The starting design is a 64-residue minibinder built from two helices, and it has no clear resting place on its target, a DUF6036 domain-containing protein from Chlamydiota. All structures and binding outcomes here are computational predictions, with no experiment behind them.

Target sequence: MDSNTLNRALETLGSYLSDKGLKYEMAAIGGGALLLLGRIIRPTKDLDIVALLDENVLISAHPLPAPLLKAIKEVGLALKLPENWINSAPADLWKMGLPEGFQDRLDPLHFGGLTIYCASRFDQICFKLYASVDQGPNSKHFEDLKKLNPSQEELKKAAIWCQTHDVSEEFARCLVEALHSLEG

Starting binder sequence: SQRGRDMIMAEKYRQIIVNLKKFIKVTEEAIAATGKESYIRLRKLLQAMLAYAKELLAATEAKI

Structure prediction before any mutation:
């Protein structure tokens, strides 16, 4: 999905939800959120959600509520998108713990009955650094991280976040190697 | 219960402490391996990370 396709799909979903008297709020990360913010131009396969919001409180996106899941599937079929064009696979990051202040830095996009809260550039740097360590320096996540052009202060904070929640000594070594590749 | 939540939080802080100590060790080894003049930007970043990790470690230890 390019930016135009993703925005059209979200507008269609928002209208579908409004017609049903439904409202949902989702926190999005990854390539889809970056594309919505205009931070990248690379098409994305899906929109990754890390959490839902209910009365301004982050809650688990797994499982998705049945009415929301039905709406996602029906809009995807109508627009010839994959069944899982909205995807809650990043729920592991939510379990791991989000960067401090994550919710306060969210950037809302409104689509009628749907609100997409995009993770900030700093939070995306955290997630892309984690993914780069996990998948290696030749991954698309490392290329996205380079395009975000993180400062040393941002890398310091992101690196500490990566290792305070789920790191072996091997993960920490790979993290230093990834940082070396960025500075090199 | 409050006692049950406090025990869960204390265990989480202990795991964070373990991870910070591992990261401090790896960061110190990386600093030692980079030499004084060859990787100035990387060394500055690693030194800043080390200082911040030690600050977080002390703050986290104070919570238990």
């Amino acid at each position: 999905m390019d930016s135009n396709t993703l925005n059209r799909a979200l507008e269609t979903l928002g209208s579908y939800l409004s017609d049903k008297g439904l409202k949902y709020e989702m926190a999005a990360i990854g390539g889809g959120a970056l594309l919505l913010l205009g931070r990248i131009i690379r098409p994305t396969k899906d929109l990754d959600i890390v959490a839902l919001l209910d009365e301004n409180v982050l809650i688990s996106a797994h499982p998705l509520p049945a009415p929301l899941l039905k709406a996602i599937k029906e809009v995807g079929l109508a627009l010839k998108l994959p069944e899982n064009w909205i995807n809650s696979a990043p729920a592991d990051l939510w379990k791991m713990g989000l960067p401090e202040g994550f919710q306060d830095r969210l950037d809302p996009l409104h689509f009628g009955g749907l609100t997409i809260y995009c993770a900030s550039r700093f939070d995306q740097i955290c997630f892309k650094l984690y993914a780069s360590v996990d998948q290696g320096p030749n991954s698309k996540h490392f290329e996205d991280l380079k395009k975000l052009n993180p400062s040393q202060e941002e890398l310091k904070k992101a690196a500490i976040w990566c290792q305070t929640h789920d790191v072996s000594e091997e993960f920490a070594r790979c993290l230093v190697e990834a940082l070396h590749s960025l500075e090199g | 219960s409050q006692r049950g939540r406090d025990m869960i939080m204390a265990e989480k802080y202990r795991q964070i402490i373990v991870n910070l100590k591992k990261f401090i060790k790896v960061t110190e080894e990386a600093i030692a391996a980079t030499g004084k003049e060859s990787y100035i930007r990387l060394r500055k970043l690693l030194q800043a990370m080390l200082a911040y990790a030690k600050e977080l470690l002390a703050a986290t230890e104070a919570k238990i």

The mutant A30L+R41H+M49G underperforms the starting design in silico. It enlarges an alanine in the binder's first helix, while the second helix gives up a positive charge and a methionine side chain. Neither version settles on the target, so contacts cannot explain the decline.

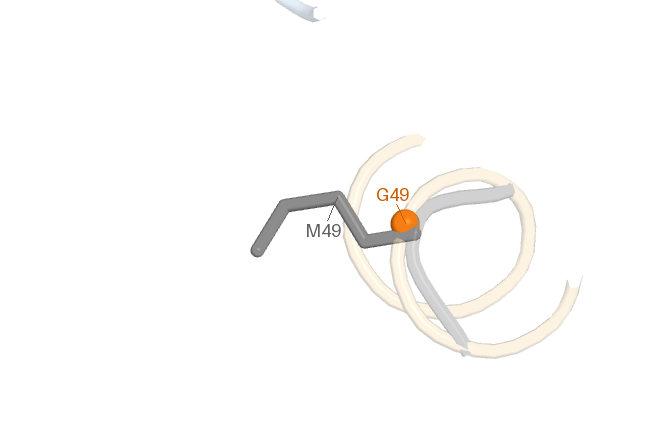
M49G with the old binder laid onto the new pose; close-ups show old side chains in gray, new ones in orange and target residues, when nearby, in blue. Dashes in these pictures mark polar contacts in a single prediction; the text follows the consensus of the predictions, so the two can differ.

K44R+Y52V+L56K performs about level with the starting design, which stays as the working design. This mutant does take up a defined position. Along its second helix, V52 rests against target K156 and I160, K56 meets target T164, and R44 grazes target Q152, but these contacts bring no clear predicted benefit.

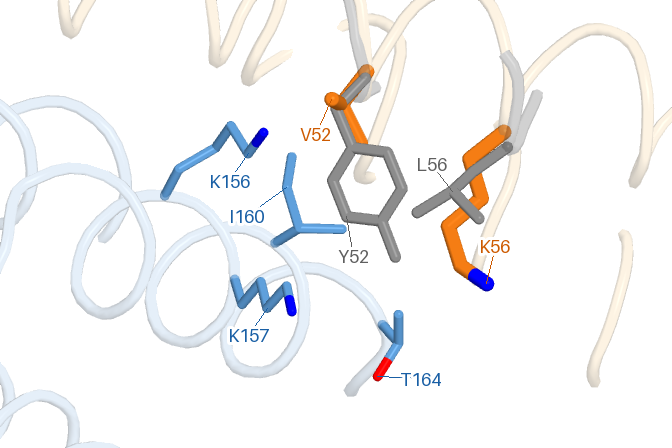
Y52V and L56K beside target K156, K157, I160 and T164.

On its own, M49Q underperforms in silico. It replaces a hydrophobic side chain in the second helix with a polar one of similar length. With no dependable placement before or after, the cause is unclear.

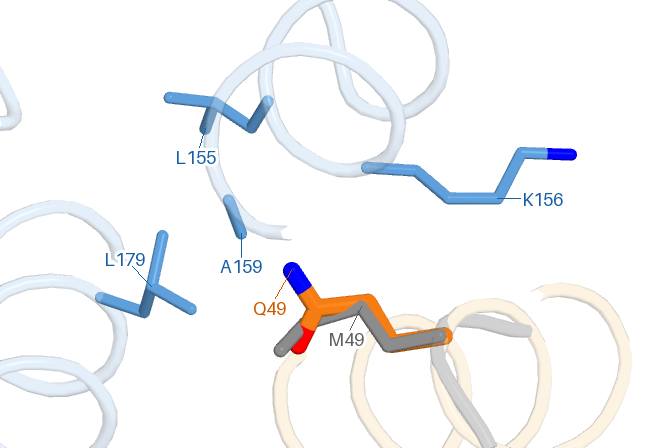
M49Q with target L155, K156, A159 and L179.

V26L underperforms the working design in the modeling. Leucine adds a little hydrophobic bulk to the first helix, but the binder's position remains unresolved, leaving no contacts to interpret.

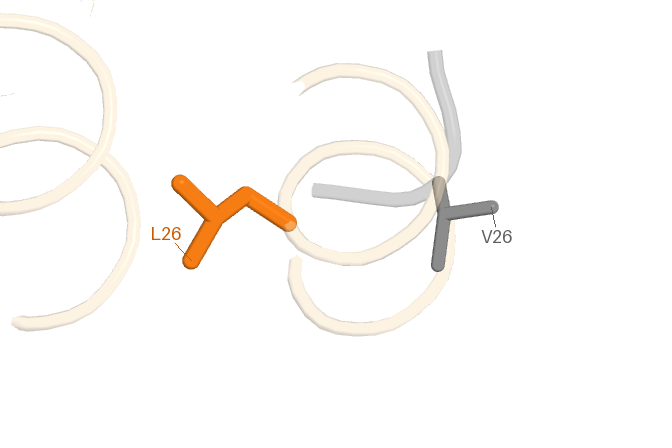
V26L, with the old binder superimposed on the new pose.

Y52E outperforms the starting design by a wide margin in silico and becomes the working design. The binder now docks, with E52 lying against target K156 and I160 and forming a salt bridge to K156. Glutamate suits such a spot because its carbon stem can touch nonpolar atoms while its charged tip pairs with lysine. Valine reaches the same neighbors in K44R+Y52V+L56K without a gain, which suggests that the charge matters.

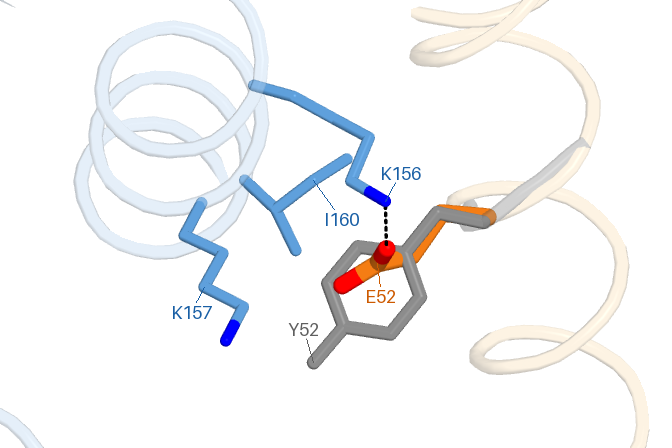
Y52E alongside target K156, K157 and I160.

Made in this new background, M49Q underperforms heavily in silico. Binder M49 nestles among target K156, A159 and L179, whereas the glutamine version has no reliable pose. A polar amide is probably a poor match for this largely hydrophobic patch.

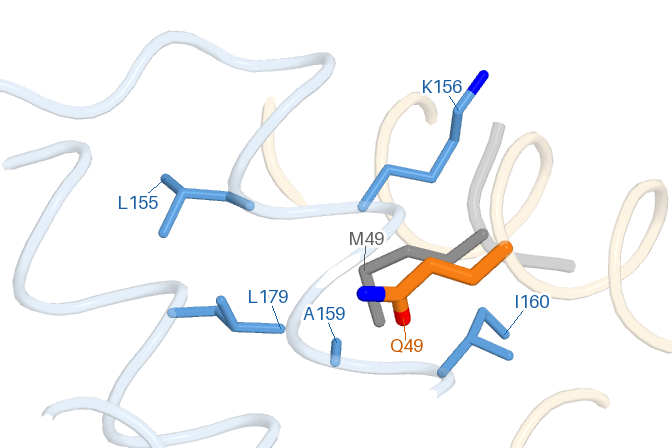
M49Q shown with target L155, K156, A159, I160 and L179.

A30M greatly underperforms the working design in silico. The binder's alanine only brushes target V176, while methionine presses against both V176 and R173. Elsewhere, binder N19 and R41 lose backbone hydrogen bonds with target Q163 and Q152, binder L45 leaves target L155, and binder E52 nears the like-charged target E153. The longer side chain seems to gain local contact by disturbing the wider fit.

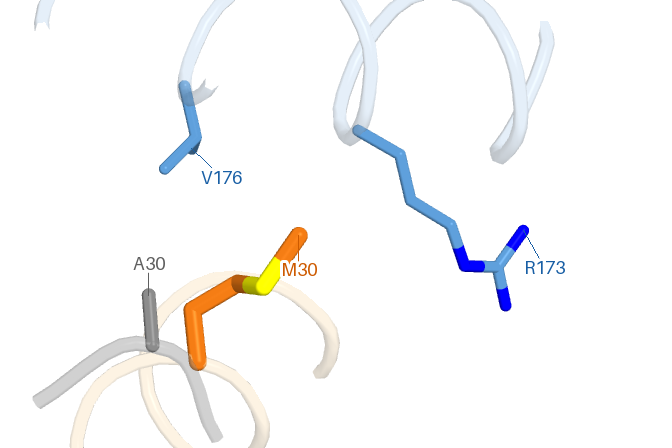
A30M next to target R173 and V176.

Combining I16T+N19Y+L45Y gives a mutant that underperforms by a large computed margin. In the working design, I16 skims target T164, N19 hydrogen bonds with target Q163 and H165, and L45 fits among target Q152, L155, K156 and L179. The mutant cannot be placed with confidence. Either bulky tyrosine could disrupt the fit, but the three effects cannot be separated.

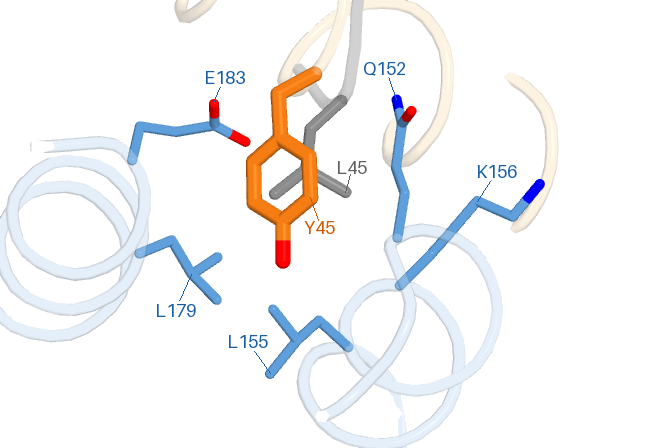
L45Y with target Q152, L155, K156, L179 and E183.

F23L+M49I+A51E strongly underperforms in silico, and the defined binding mode disappears. Binder A51 has no lasting target contact to lose, but F23 lies against target I160, Q163 and L175, and M49 occupies the patch around target A159. Both replacements at these contact sites are hydrophobic, so size and shape may matter as well as greasiness.

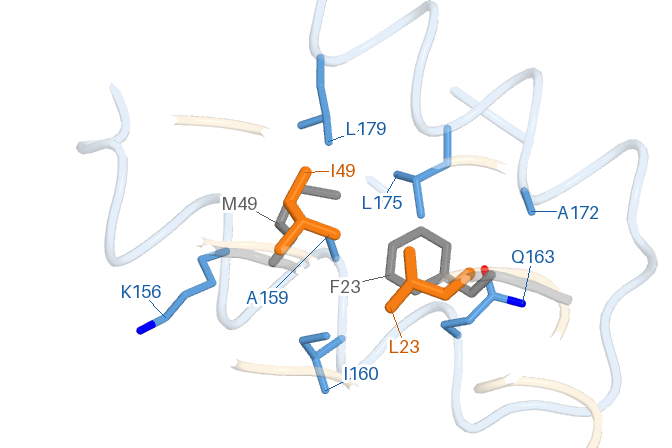
F23L and M49I laid onto the earlier pose, near target K156, A159, I160, Q163, L175 and L179.

With F23V+Y39E+E52V, the binder underperforms severely in silico. Its pose shifts, and V23 meets target V167 and A172 instead of phenylalanine's former partners. E39 scarcely reaches target H180, where tyrosine rested, and V52 keeps target I160 but gives up the salt bridge to K156. Losing that bridge is a plausible cost, though the other changes may contribute.

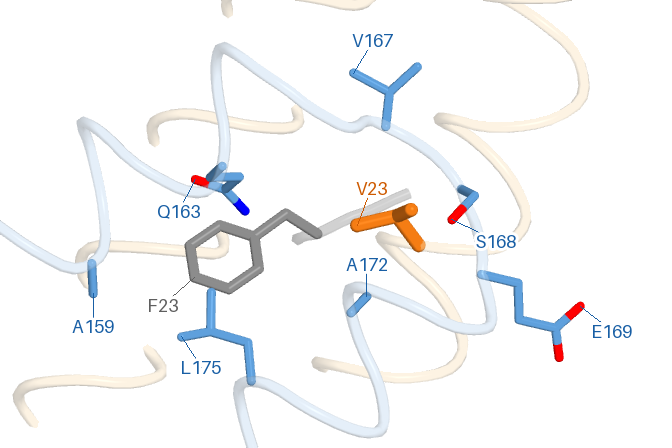
F23V among target A159, Q163, V167, E169, A172 and L175.

N19K+L42Q+A53V underperforms by a long way in silico, with no trustworthy docking position. The changes remove the asparagine that bonds to target Q163 and H165, put a polar group where leucine meets target L179 and H180, and enlarge an alanine at the edge of target I160. Any of these could be responsible.

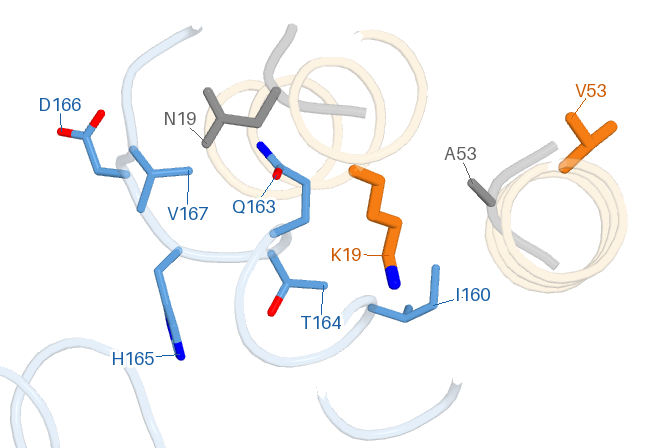
N19K and A53V overlaid on the earlier pose, with target I160, Q163, T164, H165 and V167.

In silico, K12R+A30L+Y39G substantially underperforms the working design. Binder position 12 goes from no steady contact to a faint touch on target M96 and G97, and L30 sits more fully against target V176. Glycine drops the tyrosine's contact with target H180, while the backbone hydrogen bonds with target Q163 and Q152 vanish. Those bonds also go with A30M, hinting that bulk at position 30 is part of the problem.

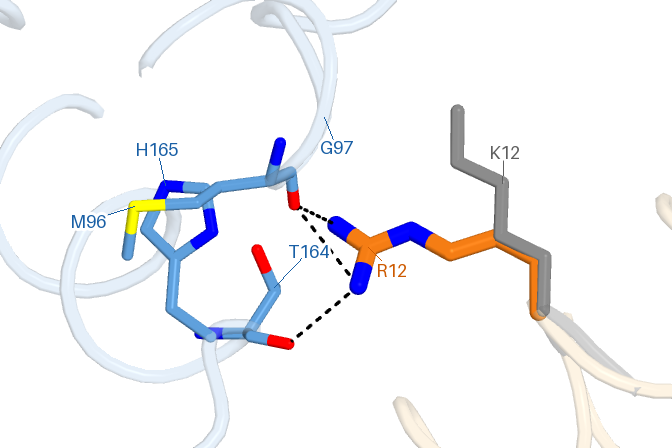
K12R with target M96, G97, T164 and H165, the old binder laid onto the new pose.

The I16L+N19H+K44S mutant underperforms sharply in silico and has no settled pose. Binder I16 and K44 make only glancing contact with target T164 and Q152 beforehand. That leaves the hydrogen-bonding N19 as the likeliest suspect, although it is not changed alone.

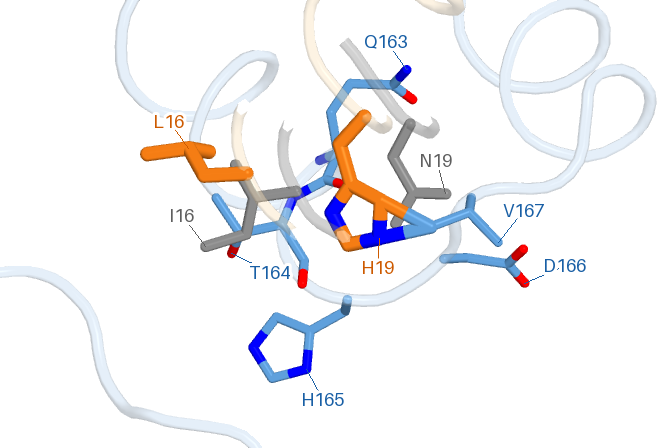
N19H and I16L with target Q163, T164, H165, D166 and V167.

K21E+V26E+R41K outperforms the working design in silico, and all three changes carry forward. Binder position 21 has no steady target contact in either version. V26 rested against target A172 and R173, and E26 now forms a salt bridge with that arginine. K41 touches target E183 but lacks R41's salt bridge to it and its backbone hydrogen bond with target Q152.

The pose also shifts. Binder M9 and K12 engage target T164, N19 releases target Q163 and H165, and F23 leaves target I160. The new charge pair is an appealing explanation, but the gain belongs to the combination.

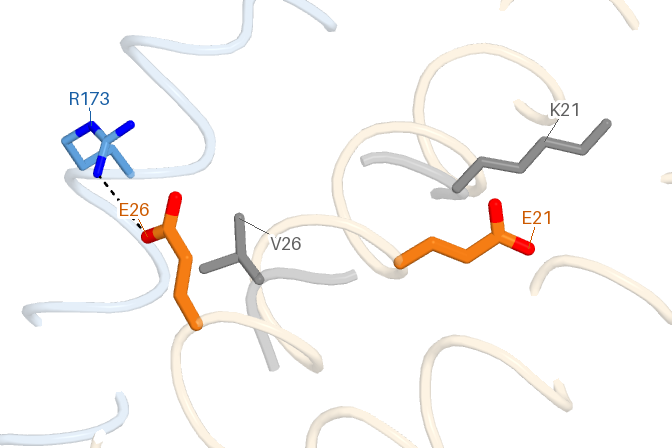
V26E and K21E with target R173, the old binder superimposed on the new pose.

Against this updated working design, I16P+Y39L+L45Y greatly underperforms in silico. P16 keeps target Q163 and V167 but loses T164, and L39 still meets target H180. Y45 retains leucine's neighbors and adds hydrogen bonds to the backbone of target Q152 and K156. Meanwhile, binder K12 loses its hydrogen bond to target T164, and L42 parts from target L179. Proline's tendency to break helices, or tyrosine's bulk, may outweigh the added contacts.

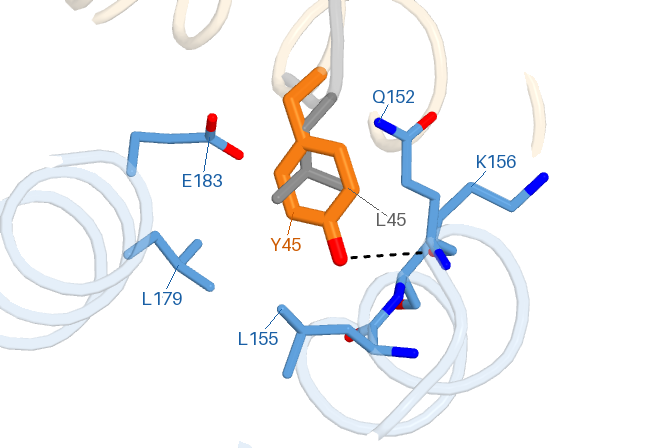
L45Y beside target Q152, L155, K156, L179 and E183.

The best design overall is K21E+V26E+R41K+Y52E, which far outperforms the start in silico and has a confidently predicted interface.

Final binder sequence: SQRGRDMIMAEKYRQIIVNLEKFIKETEEAIAATGKESYIKLRKLLQAMLAEAKELLAATEAKI

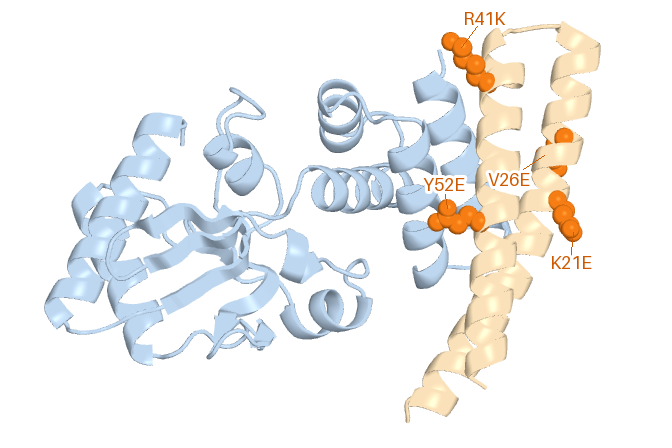
The whole final complex, with the target in pale blue, the binder in pale orange and side chains that differ from the start as orange spheres.

For this target, the predictions favor a hydrophobic center flanked by acidic side chains. The best-supported choice is glutamate at binder position 52, which pairs with target K156 and K157 in the final model. Glutamate at 26, facing target R173, follows the same pattern, although its benefit is not isolated. Between them, binder L45 and M49 cover target L155, K156, A159 and L179, while binder F23, L42 and L46 gather around target V176. At the edges, binder K12 and N19 hydrogen bond to the backbone of target T164 and V167, binder I16 lies against the same stretch, and binder S38 and Y39 meet target H180.

The predictions most directly disfavor polar glutamine at binder position 49 and bulky methionine at 30. Less certainly, since the evidence comes from combined changes, they favor keeping isoleucine at 16, asparagine at 19, aromatic rings at 23 and 39, and leucines at 42 and 45. They also argue against enlarging a side chain just to add contacts when doing so unsettles the rest of the interface.